Side-chain recognition between a minibinder and a Peptidase A2 domain-containing protein

An arginine stands in a surface loop of the target, a Peptidase A2 domain-containing protein, offering a charged tip and a long aliphatic stem. Around it, loops and short strands mix acidic residues with hydrophobic ones. A 90-residue minibinder meets this surface mainly through its second helix. All structures and outcomes here are a model's predictions, not measurements.

Target sequence: MEIEFDFREEQSRIFGQILRPVAEVTFINNEKEVLEYPYVDSGADISLIPKSVGNFLGFEIGKADEITEIKGIGERGVPIIIKKAKIRIGEKLFETRIAWALIEEVPLLLGRTDVFNLFDICFEKNKKTIFSE

Starting binder sequence: GEREKAQKEFNAFAKEMLKENIKTAKLLSDKNRKKFAKISANYLLQLAKEYERETGGLFKYEDFDFDDFNLNSEFMKDFVKEFRRFKKQQ

Folding the sequences together gives this model.
Amino acid sequence: MEIEFDFREEQSRIFGQILRPVAEVTFINNEKEVLEYPYVDSGADISLIPKSVGNFLGFEIGKADEITEIKGIGERGVPIIIKKAKIRIGEKLFETRIAWALIEEVPLLLGRTDVFNLFDICFEKNKKTIFSE
Amino acid sequence: GEREKAQKEFNAFAKEMLKENIKTAKLLSDKNRKKFAKISANYLLQLAKEYERETGGLFKYEDFDFDDFNLNSEFMKDFVKEFRRFKKQQ
Repeated sequence: MEIEFDFREEQSRIFGQILRPVAEVTFINNEKEVLEYPYVDSGADISLIPKSVGNFLGFEIGKADEITEIKGIGERGVPIIIKKAKIRIGEKLFETRIAWALIEEVPLLLGRTDVFNLFDICFEKNKKTIFSE
Repeated sequence: GEREKAQKEFNAFAKEMLKENIKTAKLLSDKNRKKFAKISANYLLQLAKEYERETGGLFKYEDFDFDDFNLNSEFMKDFVKEFRRFKKQQ
């Protein structure tokens, strides 16, 4: 199976128009599904979804859940809870651990954990992300 | 002027973020509320420092505080304490 996703054009504050790699990813928890376009981020340890996306998926904060911090570049940490869900990329459906952010102001990321072992992922120049098995 | 505009923009952003954080915090145990407040305080402080850099110093993160926000909750008590502590540590 091979699937291609065009890069998405975005505005960078410093560099003007820039193309970023995204993928079509369906996030699934029980009967709830949402289609999103996370950045394909090989530097992210785990996939990250903002507060509202997890709310829509029916994620709840349980008494056993522990809030932890994940950091990107610099010292700005994001409060998260790790949840298990299923995701679908193309025709492939699989379980994935996801960092559910408890704030909204975070990027939507497709990260390494439970994902990058399943695909060869290629950036075809500045144009396409290609997922293959 | 330009300084006042930069201050108003950051204050508006911060106030909206904190309103949402207060809602989320009502769902948390005391232990998780304190963790959430601590992590969120550092998050906002680092955003303030980034905004200072982006505005070329028109905004000053050291002058930023919550006096005009009129937000009252157990989350805000924990958050303000942690934010001021982090700010001192800079």

The arginine is the target's R76. Each mutant makes one change to the running best, initially the starting binder, and is compared with it.

1. Y43Q replaces a tyrosine in the binder's second helix that lies against the target's R76 and I103 and hydrogen-bonds to the backbone of E105. The mutant is predicted to bind far worse. Glutamine keeps only R76, and other contacts lapse, including binder I39 with target V78 and the salt bridge from binder E54 to target R13. A flexible amide probably cannot fill the ring's space.

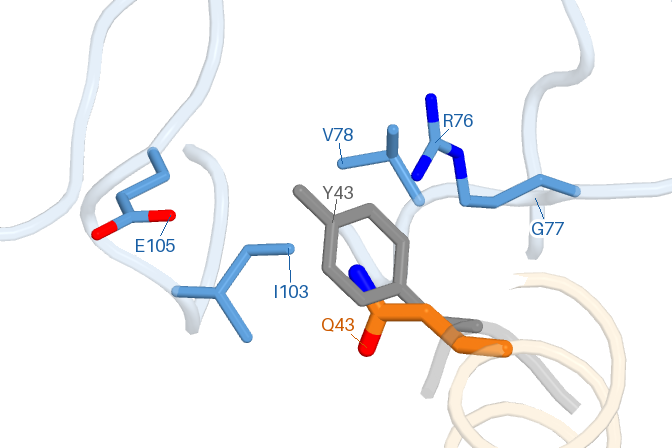
Y43Q beside target R76, I103 and E105, with the old side chain gray, the new one orange and target residues blue. Here and below, any dashes link polar atoms that lie close in one sampled model; a bond that most other predictions lack is treated as absent in the text.

2. Y43D puts aspartate in place of the same tyrosine, the neighbor of target R76, I103 and E105. Predicted binding is much weaker. The model finds no reliable placement for this binder, so its contacts are unknown. A short carboxylate is plausibly ill suited to a partly hydrophobic site, even with an arginine nearby.

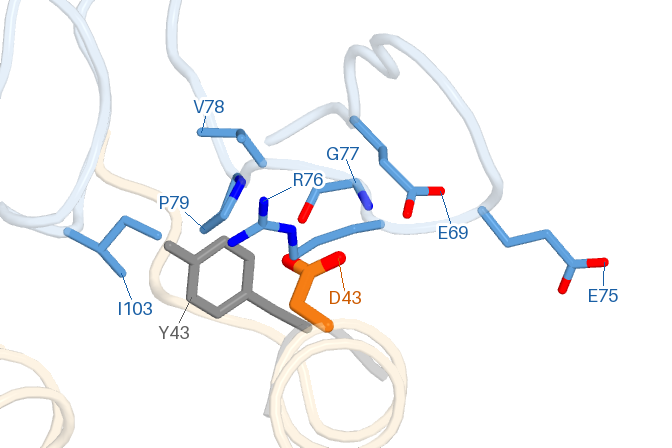
Y43D laid onto the earlier design's pose, with target R76, V78 and I103.

3. Q46E adds a negative charge one turn along the helix, where glutamine rests against the target's E75 and R76. The change is predicted to be neutral, and Q46 stays. Glutamate touches R76 but leaves E75; attraction to one may offset repulsion from the other.

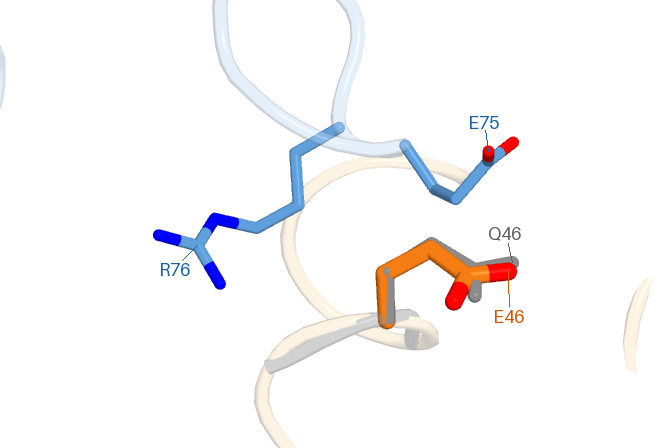
Q46E with target E75 and R76.

4. K35W exchanges a second-helix lysine, salt-bridged to the target's E66, for tryptophan. This mutant scores far below the running best. The indole only grazes target I67, the salt bridge is gone, and binder N32 loses its hydrogen bond to the I67 backbone. The bulky ring seems to disturb its neighbor while burying little surface itself.

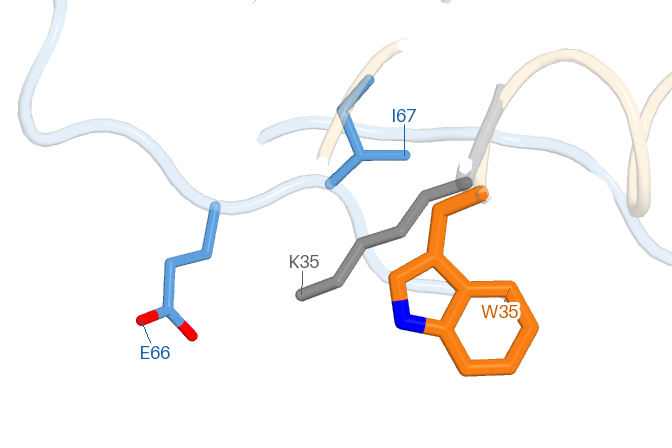
K35W near target E66 and I67.

5. I39F enlarges a second-helix isoleucine seated against the target's strand residues E69, V78 and P79. The change is predicted to be deleterious. Phenylalanine keeps E69 and P79 and reaches I67 and T68, but gives up V78. Both side chains are hydrophobic, so the difference probably lies in shape.

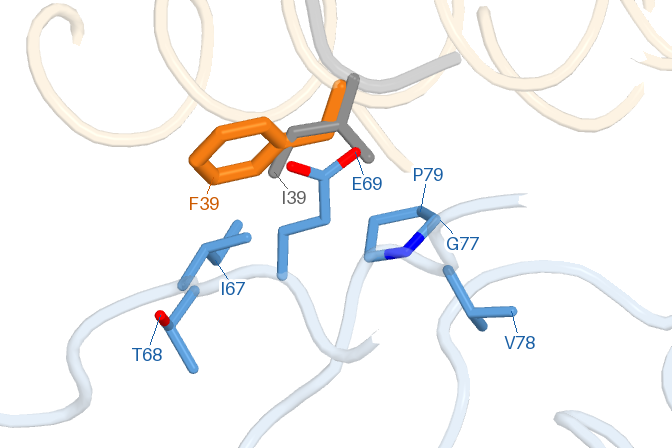
I39F among target I67, T68, E69, V78 and P79.

6. N32Y alters an asparagine early in the second helix that touches target I67 and hydrogen-bonds to the backbone of D65 and I67. Predicted binding is weaker. Tyrosine leans on E66 and I67 without those bonds. Binder K35 trades its salt bridge for a bond to the I67 backbone, while binder N42 loses its bond to target E75 and binder E54 its salt bridge to R13. The exposed target backbone appears to prefer an amide partner.

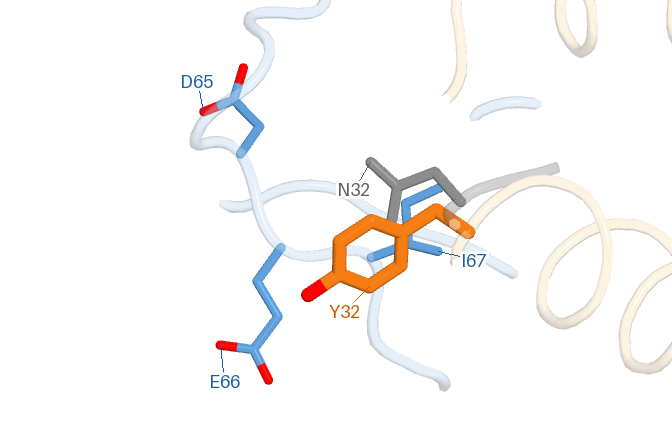
N32Y with target D65, E66 and I67.

7. I39N substitutes a polar residue of similar size for the isoleucine that meets target E69, V78 and P79. The mutant is predicted to bind much worse, and the model cannot settle on a bound arrangement. Burying an amide against valine and proline would likely cost it its water without supplying replacement partners.

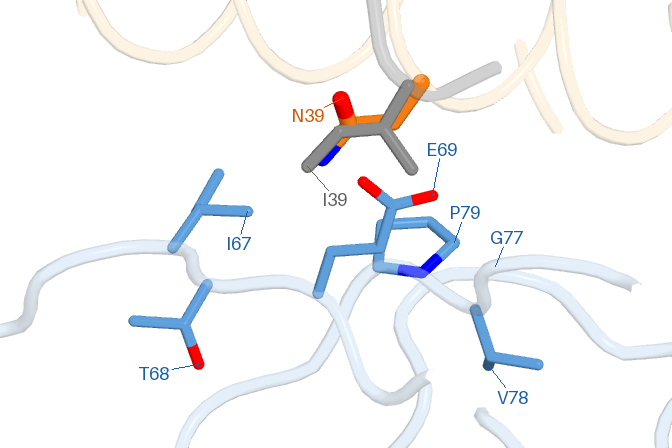
I39N near target E69, V78 and P79.

8. K35H places histidine where the binder's lysine pairs with target E66. It scores below the running best. Histidine hydrogen-bonds to the I67 backbone but forms no salt bridge. With the tryptophan result, this suggests that a flexible, charged chain suits this acidic stretch better than a ring.

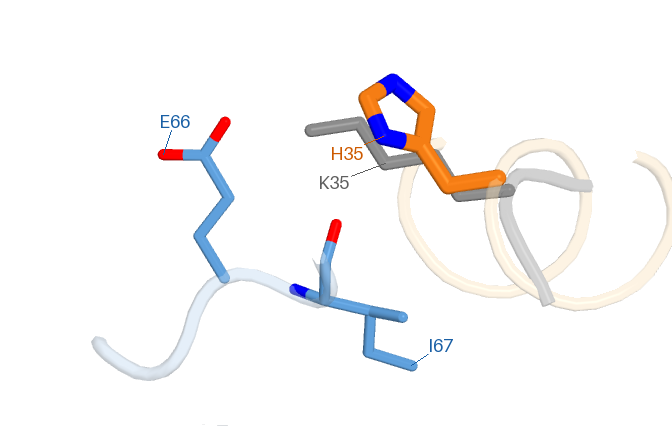
K35H beside target E66 and I67.

9. N32F sets a purely hydrophobic ring in place of the asparagine bonded to the backbone of target D65 and I67. The result is weaker predicted binding. Phenylalanine lies across D65, E66 and I67, and binder K35 picks up a bond to the I67 backbone. As with tyrosine, added surface apparently fails to repay the amide's lost hydrogen bonds.

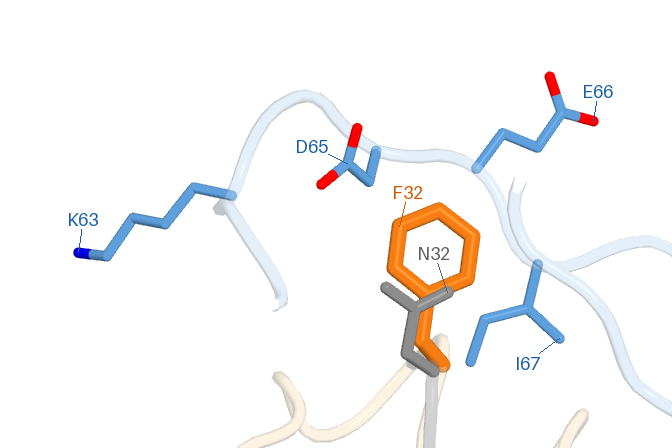
N32F with target K63, D65, E66 and I67.

10. F13M changes a residue in the binder's first helix, whose ring touches target E105. The mutant scores level with the running best and is not kept. Methionine makes no lasting contact with the target, which suggests that the ring's contact contributes little.

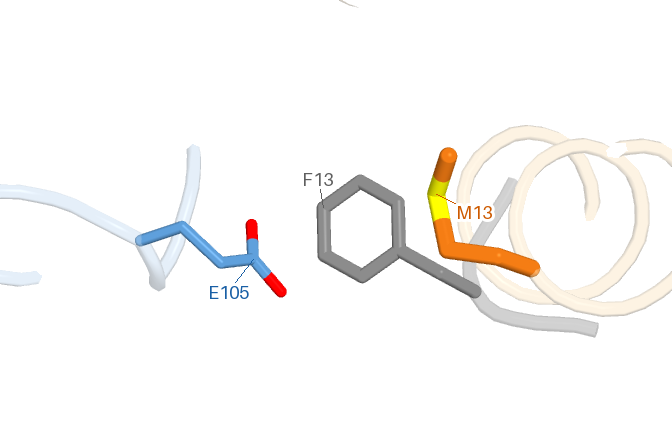
F13M near target E105.

11. N42F removes a second-helix asparagine that hydrogen-bonds to the backbone of target E75. The change is predicted to be deleterious. Phenylalanine still rests against E75 but cannot make the bond, probably leaving a backbone group covered and unpaired.

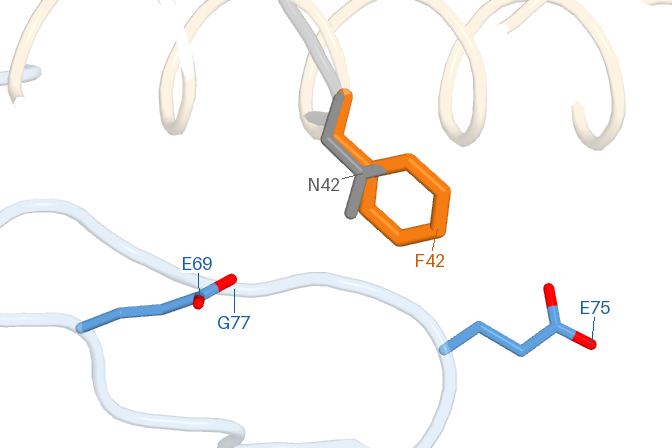
N42F with target E69, E75 and G77.

12. N32Q lengthens by one methylene the amide that touches target I67 and bonds to the backbone of D65 and I67. This mutant is predicted to bind better and becomes the running best. Glutamine keeps the D65 bond and the I67 contact, and now bonds to the backbone of G62 instead of I67. Binder I39 gains target T68, while binder K35 settles against I67 and gives up E66, so that salt bridge appears dispensable. The longer reach likely fits the amide more comfortably to the loop.

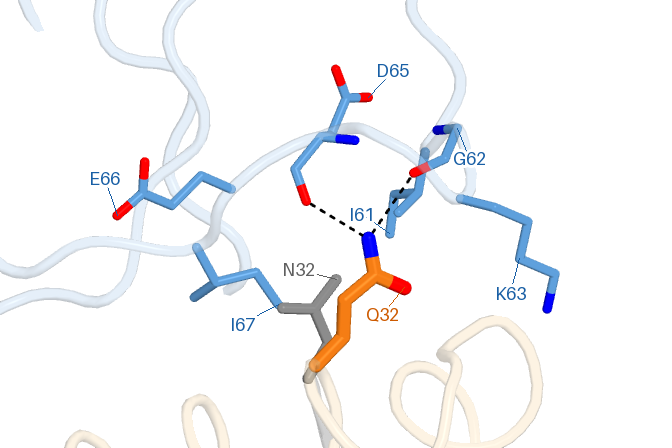
N32Q with target G62, K63, D65 and I67.

13. L47M, made with Q32 now in place, swaps a second-helix leucine lying against target R76 for methionine. Predicted binding is essentially unchanged, and leucine stays. Methionine makes the same contact; either chain can presumably cover the arginine's stem.

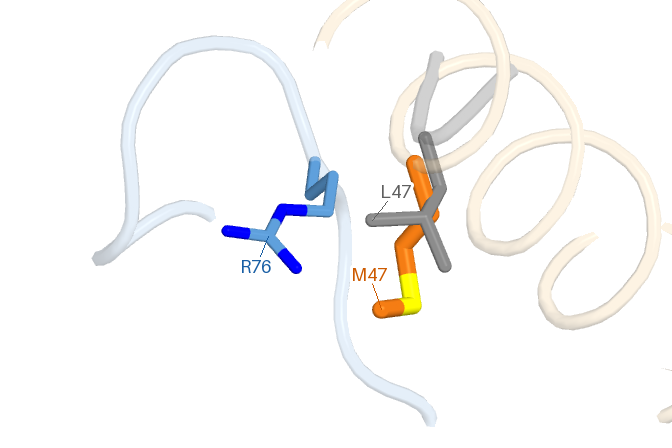
L47M beside target R76.

14. R53K exchanges one basic residue for another late in the second helix, where the binder's arginine has no persistent target partner. The change is predicted to be neutral and is not carried forward. Lysine likewise stays clear of the target. Binder Y43 gains a contact with target V78, to no evident effect.

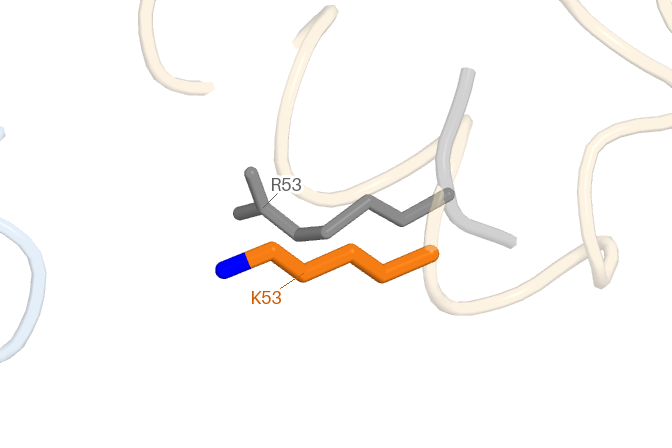
R53K, with no target residue close enough to be drawn.

15. F36N replaces a second-helix phenylalanine that rests on the target's P79 and L102. The mutant is predicted to bind worse. Asparagine only brushes I67, P79 and L102, and in the first helix binder T24 touches target K51 but no longer hydrogen-bonds to it. A small polar residue probably leaves this hydrophobic patch poorly covered.

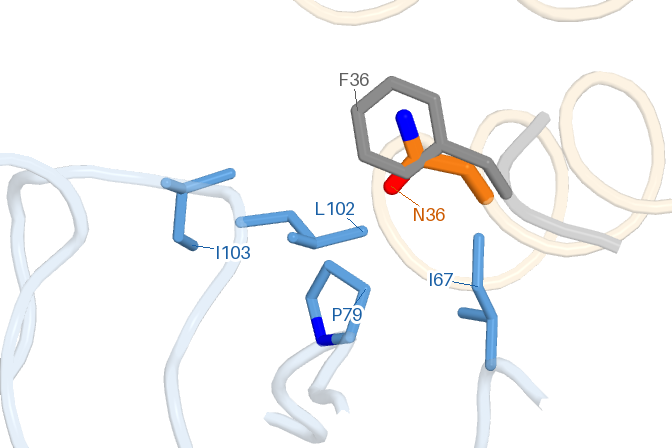
F36N among target I67, P79, L102 and I103.

16. I39S shrinks the isoleucine that now contacts target T68, E69, V78 and P79. It scores far below the running best. Serine hydrogen-bonds to E69 and still touches P79, but loses T68 and V78. Among shifts elsewhere, binder T24 loses its bond to target K51 and binder Q46 leaves E75. The new hydrogen bond seems a poor exchange for a close hydrophobic fit.

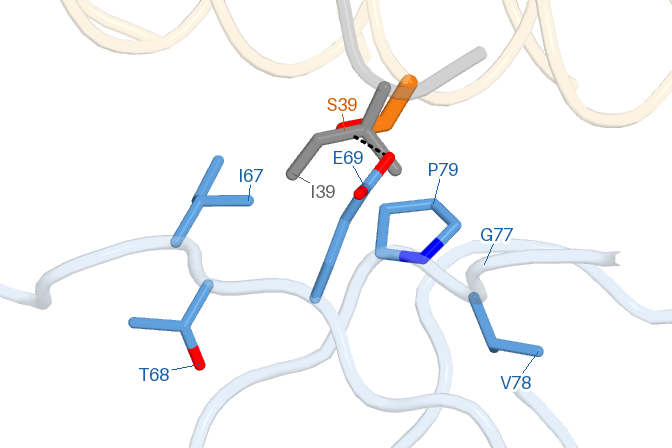
I39S with target T68, E69, V78 and P79.

17. E50D shortens the second-helix glutamate that forms a salt bridge with target R76. Predicted binding is about the same, so E50 remains. Aspartate preserves the bridge, and binder Y43 again picks up target V78. The arginine's flexibility may let it meet an acid of either length.

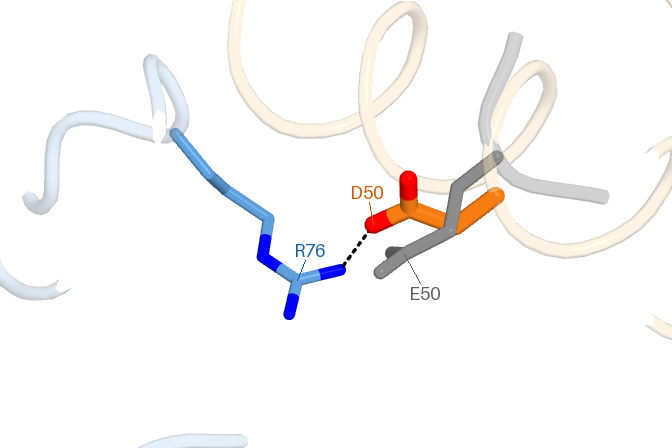
E50D and target R76.

18. Y43F takes the hydroxyl off the tyrosine that lies against target R76 and I103 and bonds to the E105 backbone. The change is predicted to be beneficial, and the mutant becomes the running best. Phenylalanine loses the bond but contacts R76, V78, I103 and E105. The ring, absent from the glutamine and aspartate mutants, seems to be what matters, and may seat better without a hydroxyl to desolvate. The V78 contact alone is an unlikely explanation, since neutral mutants also make it.

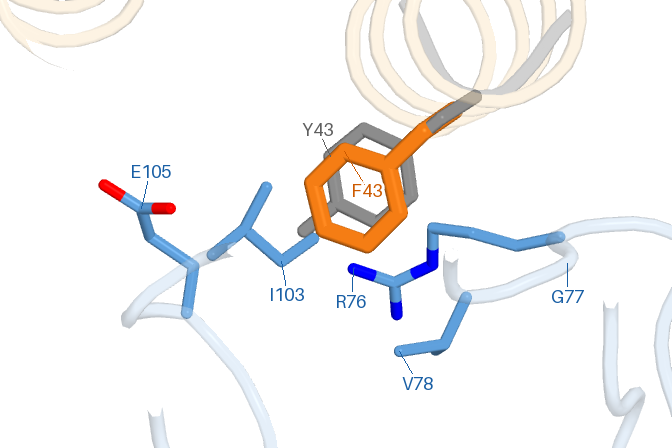
Y43F among target R76, V78, I103 and E105.

19. F13K, in the binder carrying Q32 and F43, puts a positive charge where the first-helix ring touches target E105. The mutant scores on a par with the running best and is not adopted. Lysine forms no stable contact, despite the nearby acid, and binder F43 loses V78. Like methionine, it suggests that position 13 is peripheral.

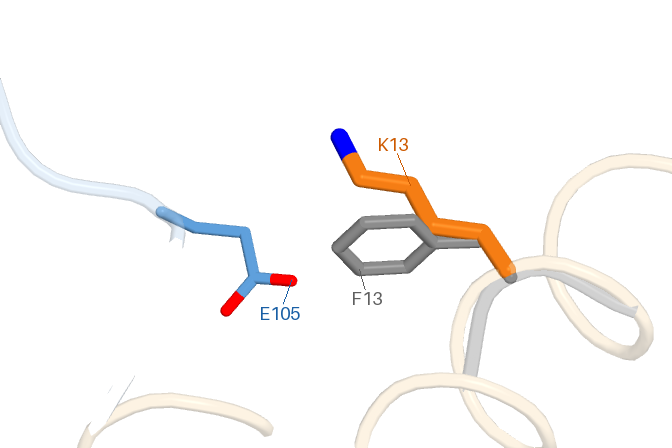
F13K near target E105.

The best design overall carries N32Q and Y43F. It is predicted to bind far better than the starting binder, and its interface is modelled with confidence.

Final binder sequence: GEREKAQKEFNAFAKEMLKENIKTAKLLSDKQRKKFAKISANFLLQLAKEYERETGGLFKYEDFDFDDFNLNSEFMKDFVKEFRRFKKQQ

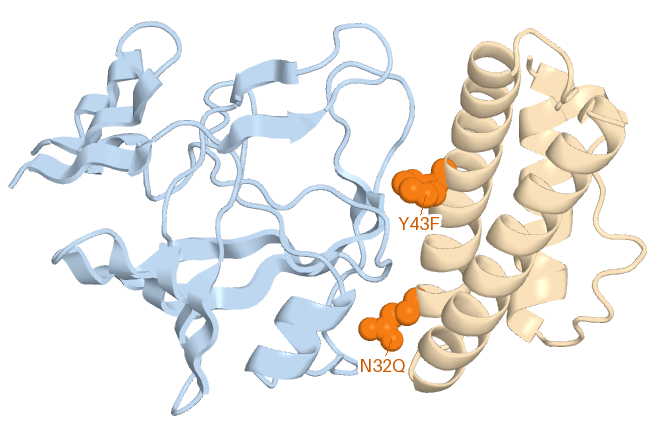
The final complex, with the target pale blue, the binder pale orange and the side chains that differ from the start as orange spheres.

The predictions favor a helix with a hydrophobic center flanked by amides that bond to the target's backbone. At the center, binder position 43 wants an aromatic ring, phenylalanine ahead of tyrosine, against target R76, V78 and I103. Position 39 wants isoleucine's compact, branched shape against T68, E69, V78 and P79, and position 36 a large hydrophobic residue over P79 and L102. On the flanks, glutamine at 32 serves the backbone of the loop from G62 to D65, and asparagine at 42 serves that of E75. Lysine is preferred at 35, beside target I67.

Around target R76 there is latitude: binder position 46 accepts glutamine or glutamate, 47 leucine or methionine, and 50 either acid. Positions 13 and 53 tolerate the changes tried. What the predictions disfavor is small or polar replacements at 36, 39 and 43, and aromatic rings at 32, 35, 39 and 42.